User: How does a binder cover a site where hydrophobic and aromatic side chains lie among charges of both signs? The target is DNA polymerase III subunit chi from Dethiosulfatarculus sandiegensis, and the binder is a nanobody.

Target sequence: MFVMDAVRHEFVNLAKVGLAPEKACARLAASLQAGGERVLILCADETQAREMDRLLWEFDPVSFVPHGLMTEEGAEQEPVLICFGEASNRNQAEILISLYIPELPFTGGFKHVIQFVPAEDGPELKKARDRYRELKNSGMQLMHTTHLN

Starting nanobody: QVQLQESGGGLVQAGGSLRLSCATSTHLSSRYAVAWFRQAPGKEREFVAVLFLGSGSTDYANSVKNRFTISRDNAKNTVYLQMNSLKPEDTAVYYCAASNNLLAIDDSDYIDNWGQGTQVTVSS

Structure prediction before any mutation:
């Protein structure tokens, strides 16, 4: 199979979406999982990962988002896996949602990479702008998302 | 939609200075940035400078670094581009843009709201 460039990079504009990154991540993961997708969520640290776990448990009082936290036995079998620390695609996800700008080589293993643009200027916005330029100059598929369903 | 009006262009000799103004129809919150672009005849619009209204941070195209300064008057809805040591290659129509799309503020492909532009001509 000789797919030349299949990875889609999506930048979610938090200022326009109007959500904290963890809440935007939970909505995206829930929607993707409901559509049958396998998702890896990368968190910057364990605190953020536990917040993501709590948000997915509480996402919809009448529905359930099947997911695991990397510290739990059997978590990699779940369609949504929450990870922190060293990046690894442990649940064979097709979609990456990263709460920080991930290392570019790691993104190559996914069909779709979702990352966030902070609402305020700062070091994380600079990283996002630098990654955006890198991807555009390389001719990659780019999406800039300003609204979540 | 924010209305944008550029002014301050004109004819100047090489080595001279001009100050451009970009007036916005409303106060822009700290979530916005204001950028200047320019377009020379037969070329695409290129990024010149940006001011992030929240942090006050600025960024510049390499071709204008240390010659141009972007700034804001906090009492007015106006952003300025001070252009010093002007060169003939700075000749262009200058446009301002305002957006809270901070990721792509320096990418003309993602700007959908432009002023009408102001001409700057630098003679040798």
């Amino acid at each position: 199979m000789f797919v030349m460039d299949a990875v889609r990079h999506e930048f979610v504009n938090l200022a326009k979406v109007g959500l904290a990154p963890e809440k935007a991540c939970a909505r995206l993961a829930a929607s993707l999982q409901a559509g049958g997708e396998r998702v890896l969520i990368l968190c910057a640290d364990e605190t953020q990962a536990r917040e993501m776990d709590r948000l997915l448990w509480e996402f919809d009082p009448v529905s359930f988002v099947p997911h695991g936290l990397m510290t739990e036995e059997g978590a990699e079998q779940e369609p949504v896996l929450i990870c922190f620390g060293e990046a690894s695609n442990r649940n064979q996800a097709e979609i990456l949602i990263s709460l920080y700008i991930p290392e570019l080589p790691f993104t190559g293993g996914f069909k779709h990479v979702i990352q966030f643009v902070p609402a305020e200027d700062g070091p994380e916005l600079k990283k996002a702008r630098d990654r955006y330029r890198e991807l555009k100059n390389s001719g990659m598929q780019l999406m800039h998302t300003t609204h979540l369903n | 939609q924010v209305q944008l009006q550029e002014s301050g262009g004109g004819l100047v000799q090489a080595g001279g200075s001009l100050r451009l103004s970009c007036a916005t129809s409303t106060h822009l919150s700290s979530r916005y940035a204001v950028a200047w672009f320019r377009q020379a005849p037969g070329k695409e619009r290129e990024f010149v400078a940006v001011l992030f209204l929240g942090s006050g941070s600025t960024d510049y195209a390499n071709s204008v670094k240390n010659r141009f300064t972007i700034s804001r008057d906090n009492a007015k809805n106006t952003v300025y581009l001070q252009m010093n040591s002007l060169k003939p290659e700075d000749t262009a129509v200058y446009y301002c843009a305002a957006s809270n799309n901070l990721l792509a503020i320096d990418d003309s492909d993602y700007i959908d709201n432009w002023g009408q532009g102001t001409q700057v001509t630098v003679s040798s």

Reply: It has to bury nonpolar surface while finding partners for the charges it covers. Every structure and outcome here is a computed prediction, not a laboratory measurement. Numbering is sequential along each chain, not by an antibody scheme.

At the start, the binder's CDR3 places L102 and L103 on the nonpolar patch, while its D106, D107 and D109 pair with target R129, R133 and K136. In CDR2, S55 and S57 hydrogen-bond to target D121. Each step is compared with the reference, the best design so far.

User: Would the L102V variant be preferred over the starting design?

Reply: No, the reference is predicted to bind far better. Binder L102 rests against target L125, and with valine no reliable bound arrangement emerges. The shorter side chain may not reach as well.

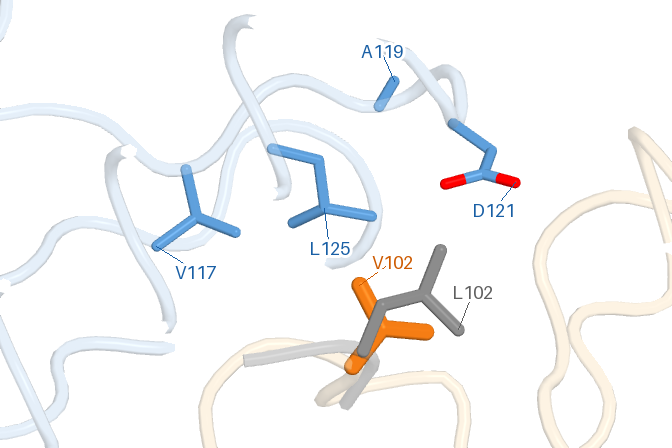
L102V is shown with the old side chain in gray, the new one in orange, and target V117, A119, D121 and L125 in blue. Dashes in these pictures mark polar contacts in a single prediction; only those that persist from model to model count as bonds in the text.

User: Does the L102I variant hold the target more tightly?

Reply: Seemingly not; its predicted grip loosens greatly. The complex becomes too uncertain to say what replaces the contact with target L125. Isoleucine matches leucine in size but branches nearer the backbone, which suggests that shape matters here.

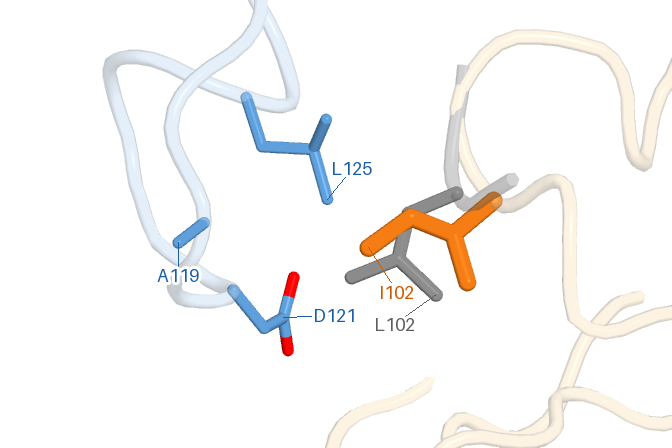
L102I is shown with target A119, D121 and L125.

User: Does L102Y weaken or strengthen the grip?

Reply: It weakens it sharply in the prediction, again leaving the binder's placement unresolved. A bulky ring with a polar tip may not fit where leucine meets target L125. L102 stays.

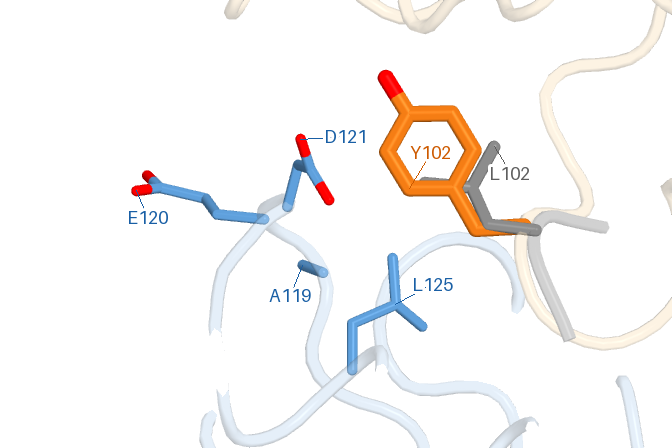
L102Y appears with target A119, E120, D121 and L125.

User: How would you describe the impact of S55T on binding?

Reply: Negligible, as modelled, so the reference keeps serine. Threonine also offers a hydroxyl, and it preserves both the hydrogen bond and the packing with target D121. A new hydrogen bond from the binder's L102 backbone to target R129 brings no evident advantage.

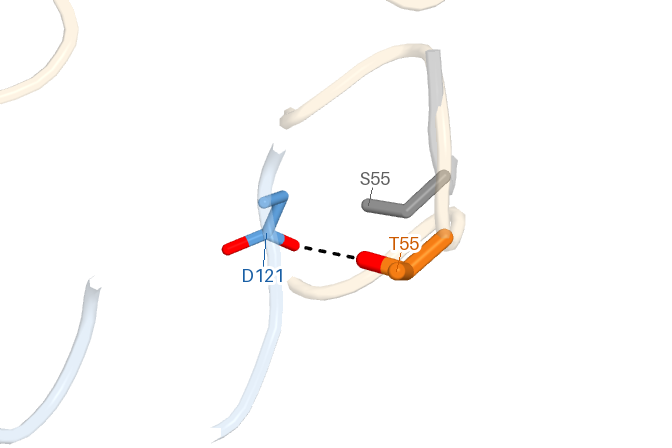
S55T is shown with target D121.

User: Would the S57N variant be preferred over the reference?

Reply: Yes, it is predicted to bind better and becomes the reference. Both serine and asparagine hydrogen-bond to target D121 from this CDR2 position. The longer amide may reach it more comfortably, but the contacts alone do not explain the gain.

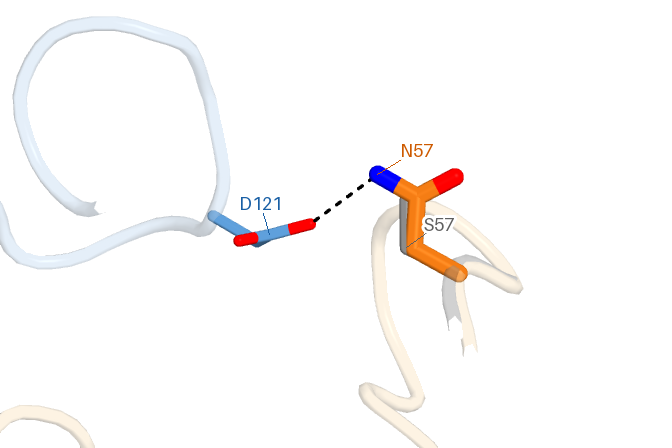
S57N is shown with target D121.

User: Does the D106E variant hold on more tightly?

Reply: Seemingly yes, by the prediction, and the change is carried forward. This CDR3 acid keeps its salt bridges to R129 and R133 on a target helix. Elsewhere, binder D59 gains a salt bridge to R129, and binder D107 settles against target Y132. Glutamate's extra methylene may give the surrounding residues room to adjust.

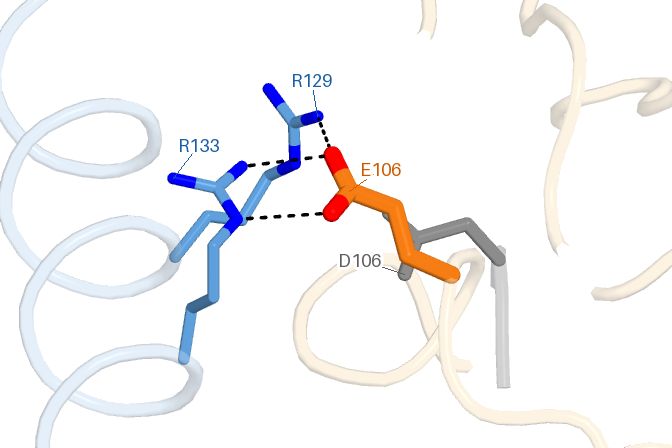
D106E appears with target R129 and R133.

User: Does R31I weaken or strengthen the grip?

Reply: It weakens the computed grip severely, so R31 stays. This CDR1 arginine only grazes target A15, yet the isoleucine variant has no dependable placement. So faint a contact does not account for the loss.

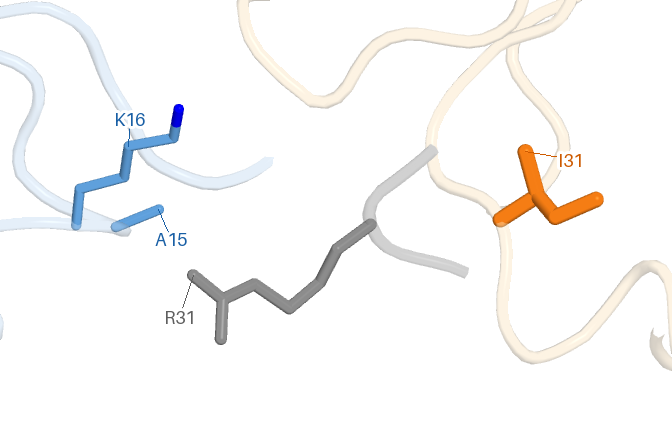
The R31I variant is laid onto the earlier design's pose, with target A15 and K16.

User: What is the impact of S55R?

Reply: Strongly negative, according to the prediction. Arginine gains a salt bridge with target E120 and still touches D121, as binder N57 now does too, but its hydrogen bond to D121 comes from the backbone. The new charge pair apparently cannot make up for losing the small hydroxyl side chain.

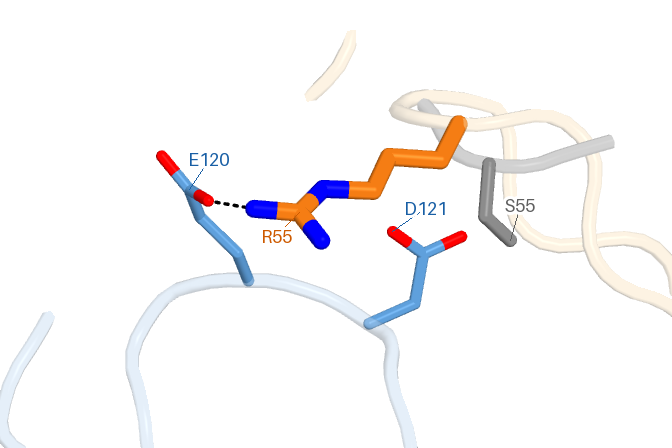
S55R is shown with target E120 and D121.

User: Would a variant with both N101W and A104V be preferred?

Reply: Yes, it is expected to bind better, and both CDR3 changes enter the reference. N101 hardly reaches target N13 and H144, whereas tryptophan lies against H144. Valine keeps alanine's contact with target Y132. Both add nonpolar surface that could be buried, but they arrive together, so neither can take the credit alone.

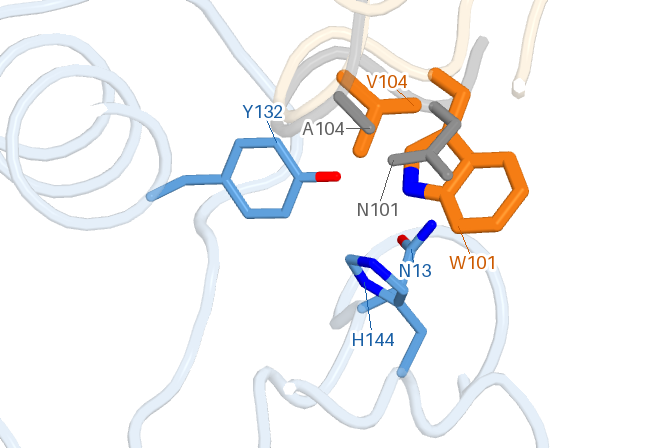
N101W and A104V appear with target N13, Y132 and H144.

User: Does the L102D variant hold the target more tightly?

Reply: Seemingly not; the modelled grip is far looser, and no trustworthy complex forms. Aspartate would put a charge where leucine meets the nonpolar target L125, probably shedding water without gaining a partner.

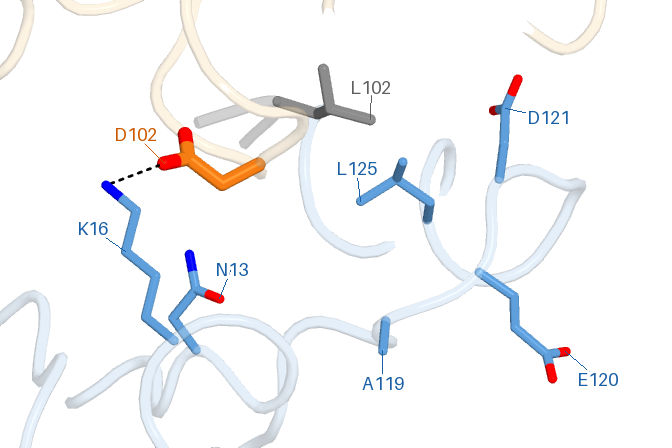
L102D is shown with target N13, K16, A119, E120, D121 and L125.

User: Do S55M and L103V together weaken or strengthen the grip?

Reply: They are predicted to weaken it greatly. Methionine stays against target D121 but hydrogen-bonds to it only through the backbone. Valine retains target V117, A128, R129 and Y132 while losing F11. Binder D109 also loses its salt bridge to target K136, although binder F52 and N57 gain packing. Either change could be responsible, and neither is kept.

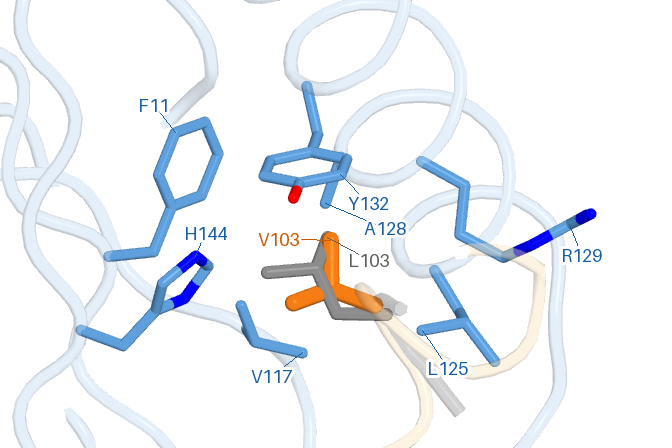
L103V is shown with target F11, V117, L125, A128, R129, Y132 and H144.

User: How would you describe the impact of S55Y?

Reply: Very negative, most likely, going by the prediction. Tyrosine touches target D121 without hydrogen-bonding to it, presumably because its hydroxyl sits too far out. Binder F52 and N57 gain contact with target L125 and D121 respectively, while the bridge from binder D109 to target K136 disappears.

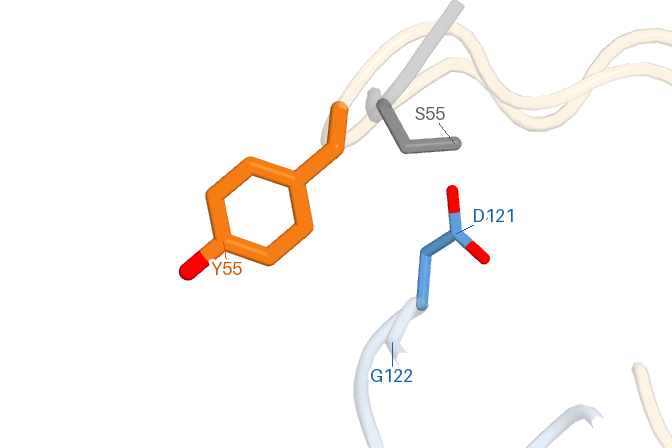
S55Y appears with target D121 and G122.

User: Would S55R be preferred now that the reference carries W101 and V104?

Reply: No, the reference is still predicted to bind better, though by less than in the earlier comparison. Arginine lies against target D121 and G122, with a backbone hydrogen bond to D121 and no bridge to E120. Binder N100 gains a hydrogen bond to target K16 and binder F52 meets target L125, but binder D109 loses target K136. Serine's hydroxyl again seems to be missed.

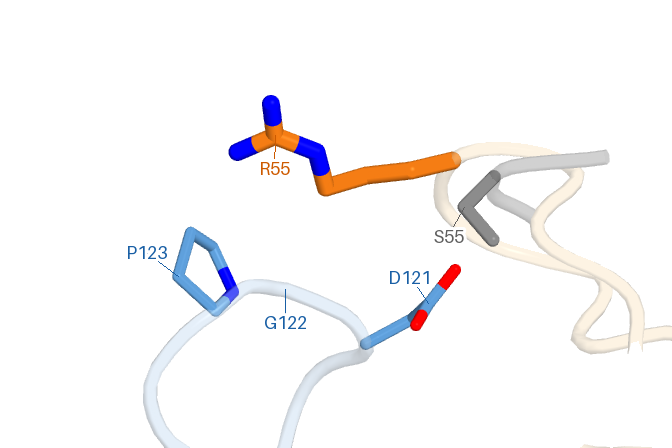
S55R is shown with target D121, G122 and P123.

User: Does the L103F variant hold on more tightly?

Reply: Seemingly yes; its computed grip tightens, and it becomes the reference. Phenylalanine keeps leucine's contacts with target F11, V117, A128, R129 and Y132 and adds L125 and H144. Binder V104 now reaches H144 too. The broad ring probably fills this pocket between helix and strands more completely.

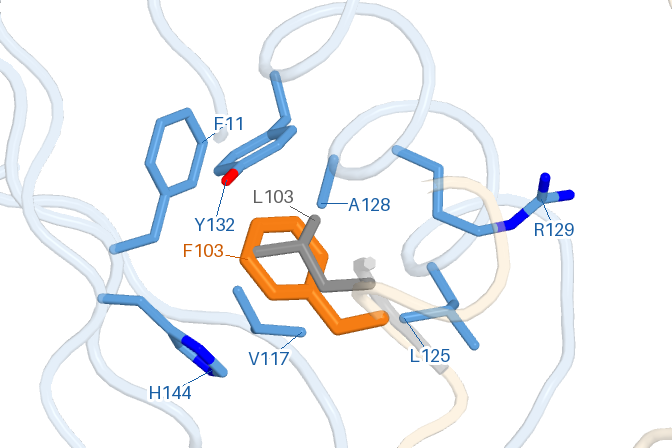
L103F appears with target F11, V117, L125, A128, R129, Y132 and H144.

User: Does S55G weaken or strengthen the grip?

Reply: It weakens it, as modelled, so serine stays. Glycine loses the hydrogen bond and only brushes target D121, although binder N57 gains packing there. Being small is apparently not enough without the hydroxyl.

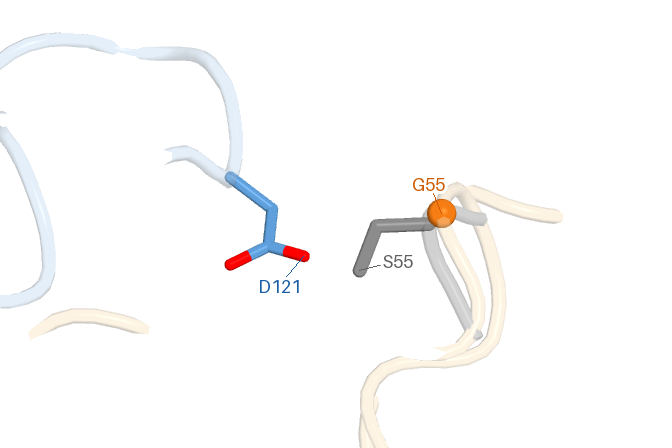
S55G is shown with target D121.

User: Which design is best overall?

Reply: The one carrying S57N, N101W, L103F, A104V and D106E. It is predicted to bind far better than the start, and its interface is modelled with confidence.

Final nanobody: QVQLQESGGGLVQAGGSLRLSCATSTHLSSRYAVAWFRQAPGKEREFVAVLFLGSGNTDYANSVKNRFTISRDNAKNTVYLQMNSLKPEDTAVYYCAASNWLFVIEDSDYIDNWGQGTQVTVSS

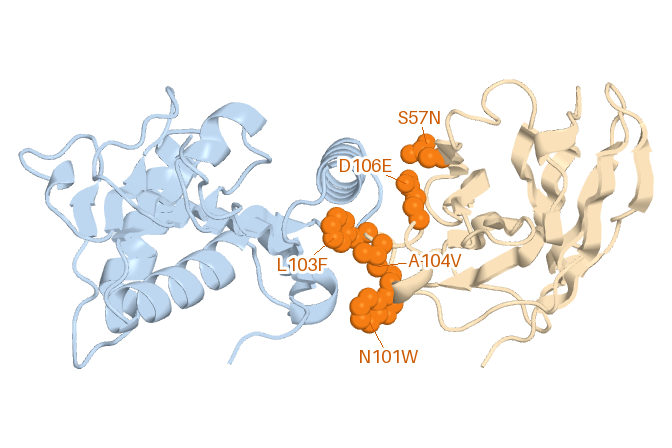
The whole final complex shows the target in pale blue and the binder in pale orange, with side chains that differ from the start as orange spheres.

User: What does this target want from a binder?

Reply: The predictions favor a closely fitted hydrophobic CDR3. Binder position 103 suits phenylalanine, in the pocket lined by target F11, V117 and Y132. Position 102 favors leucine against target L125, with valine, isoleucine, tyrosine and aspartate all faring far worse. W101 and V104, favored as a pair, extend the packing across target H144.

Around that core, the predictions favor acids facing the target's basic helix: E106 toward R129 and R133, and D107 toward K136. Binder D59 pairs with target K126 and R129, though it also sits near the like charge of D130. Of these acids, only position 106 is varied, and it does better with the longer one.

Target D121 is best met by asparagine at binder position 57 and a small hydroxyl side chain, serine or threonine, at 55. The predictions argue against bulky residues or glycine at 55, even when a salt bridge is on offer, and against isoleucine in place of R31, however little that arginine touches the target.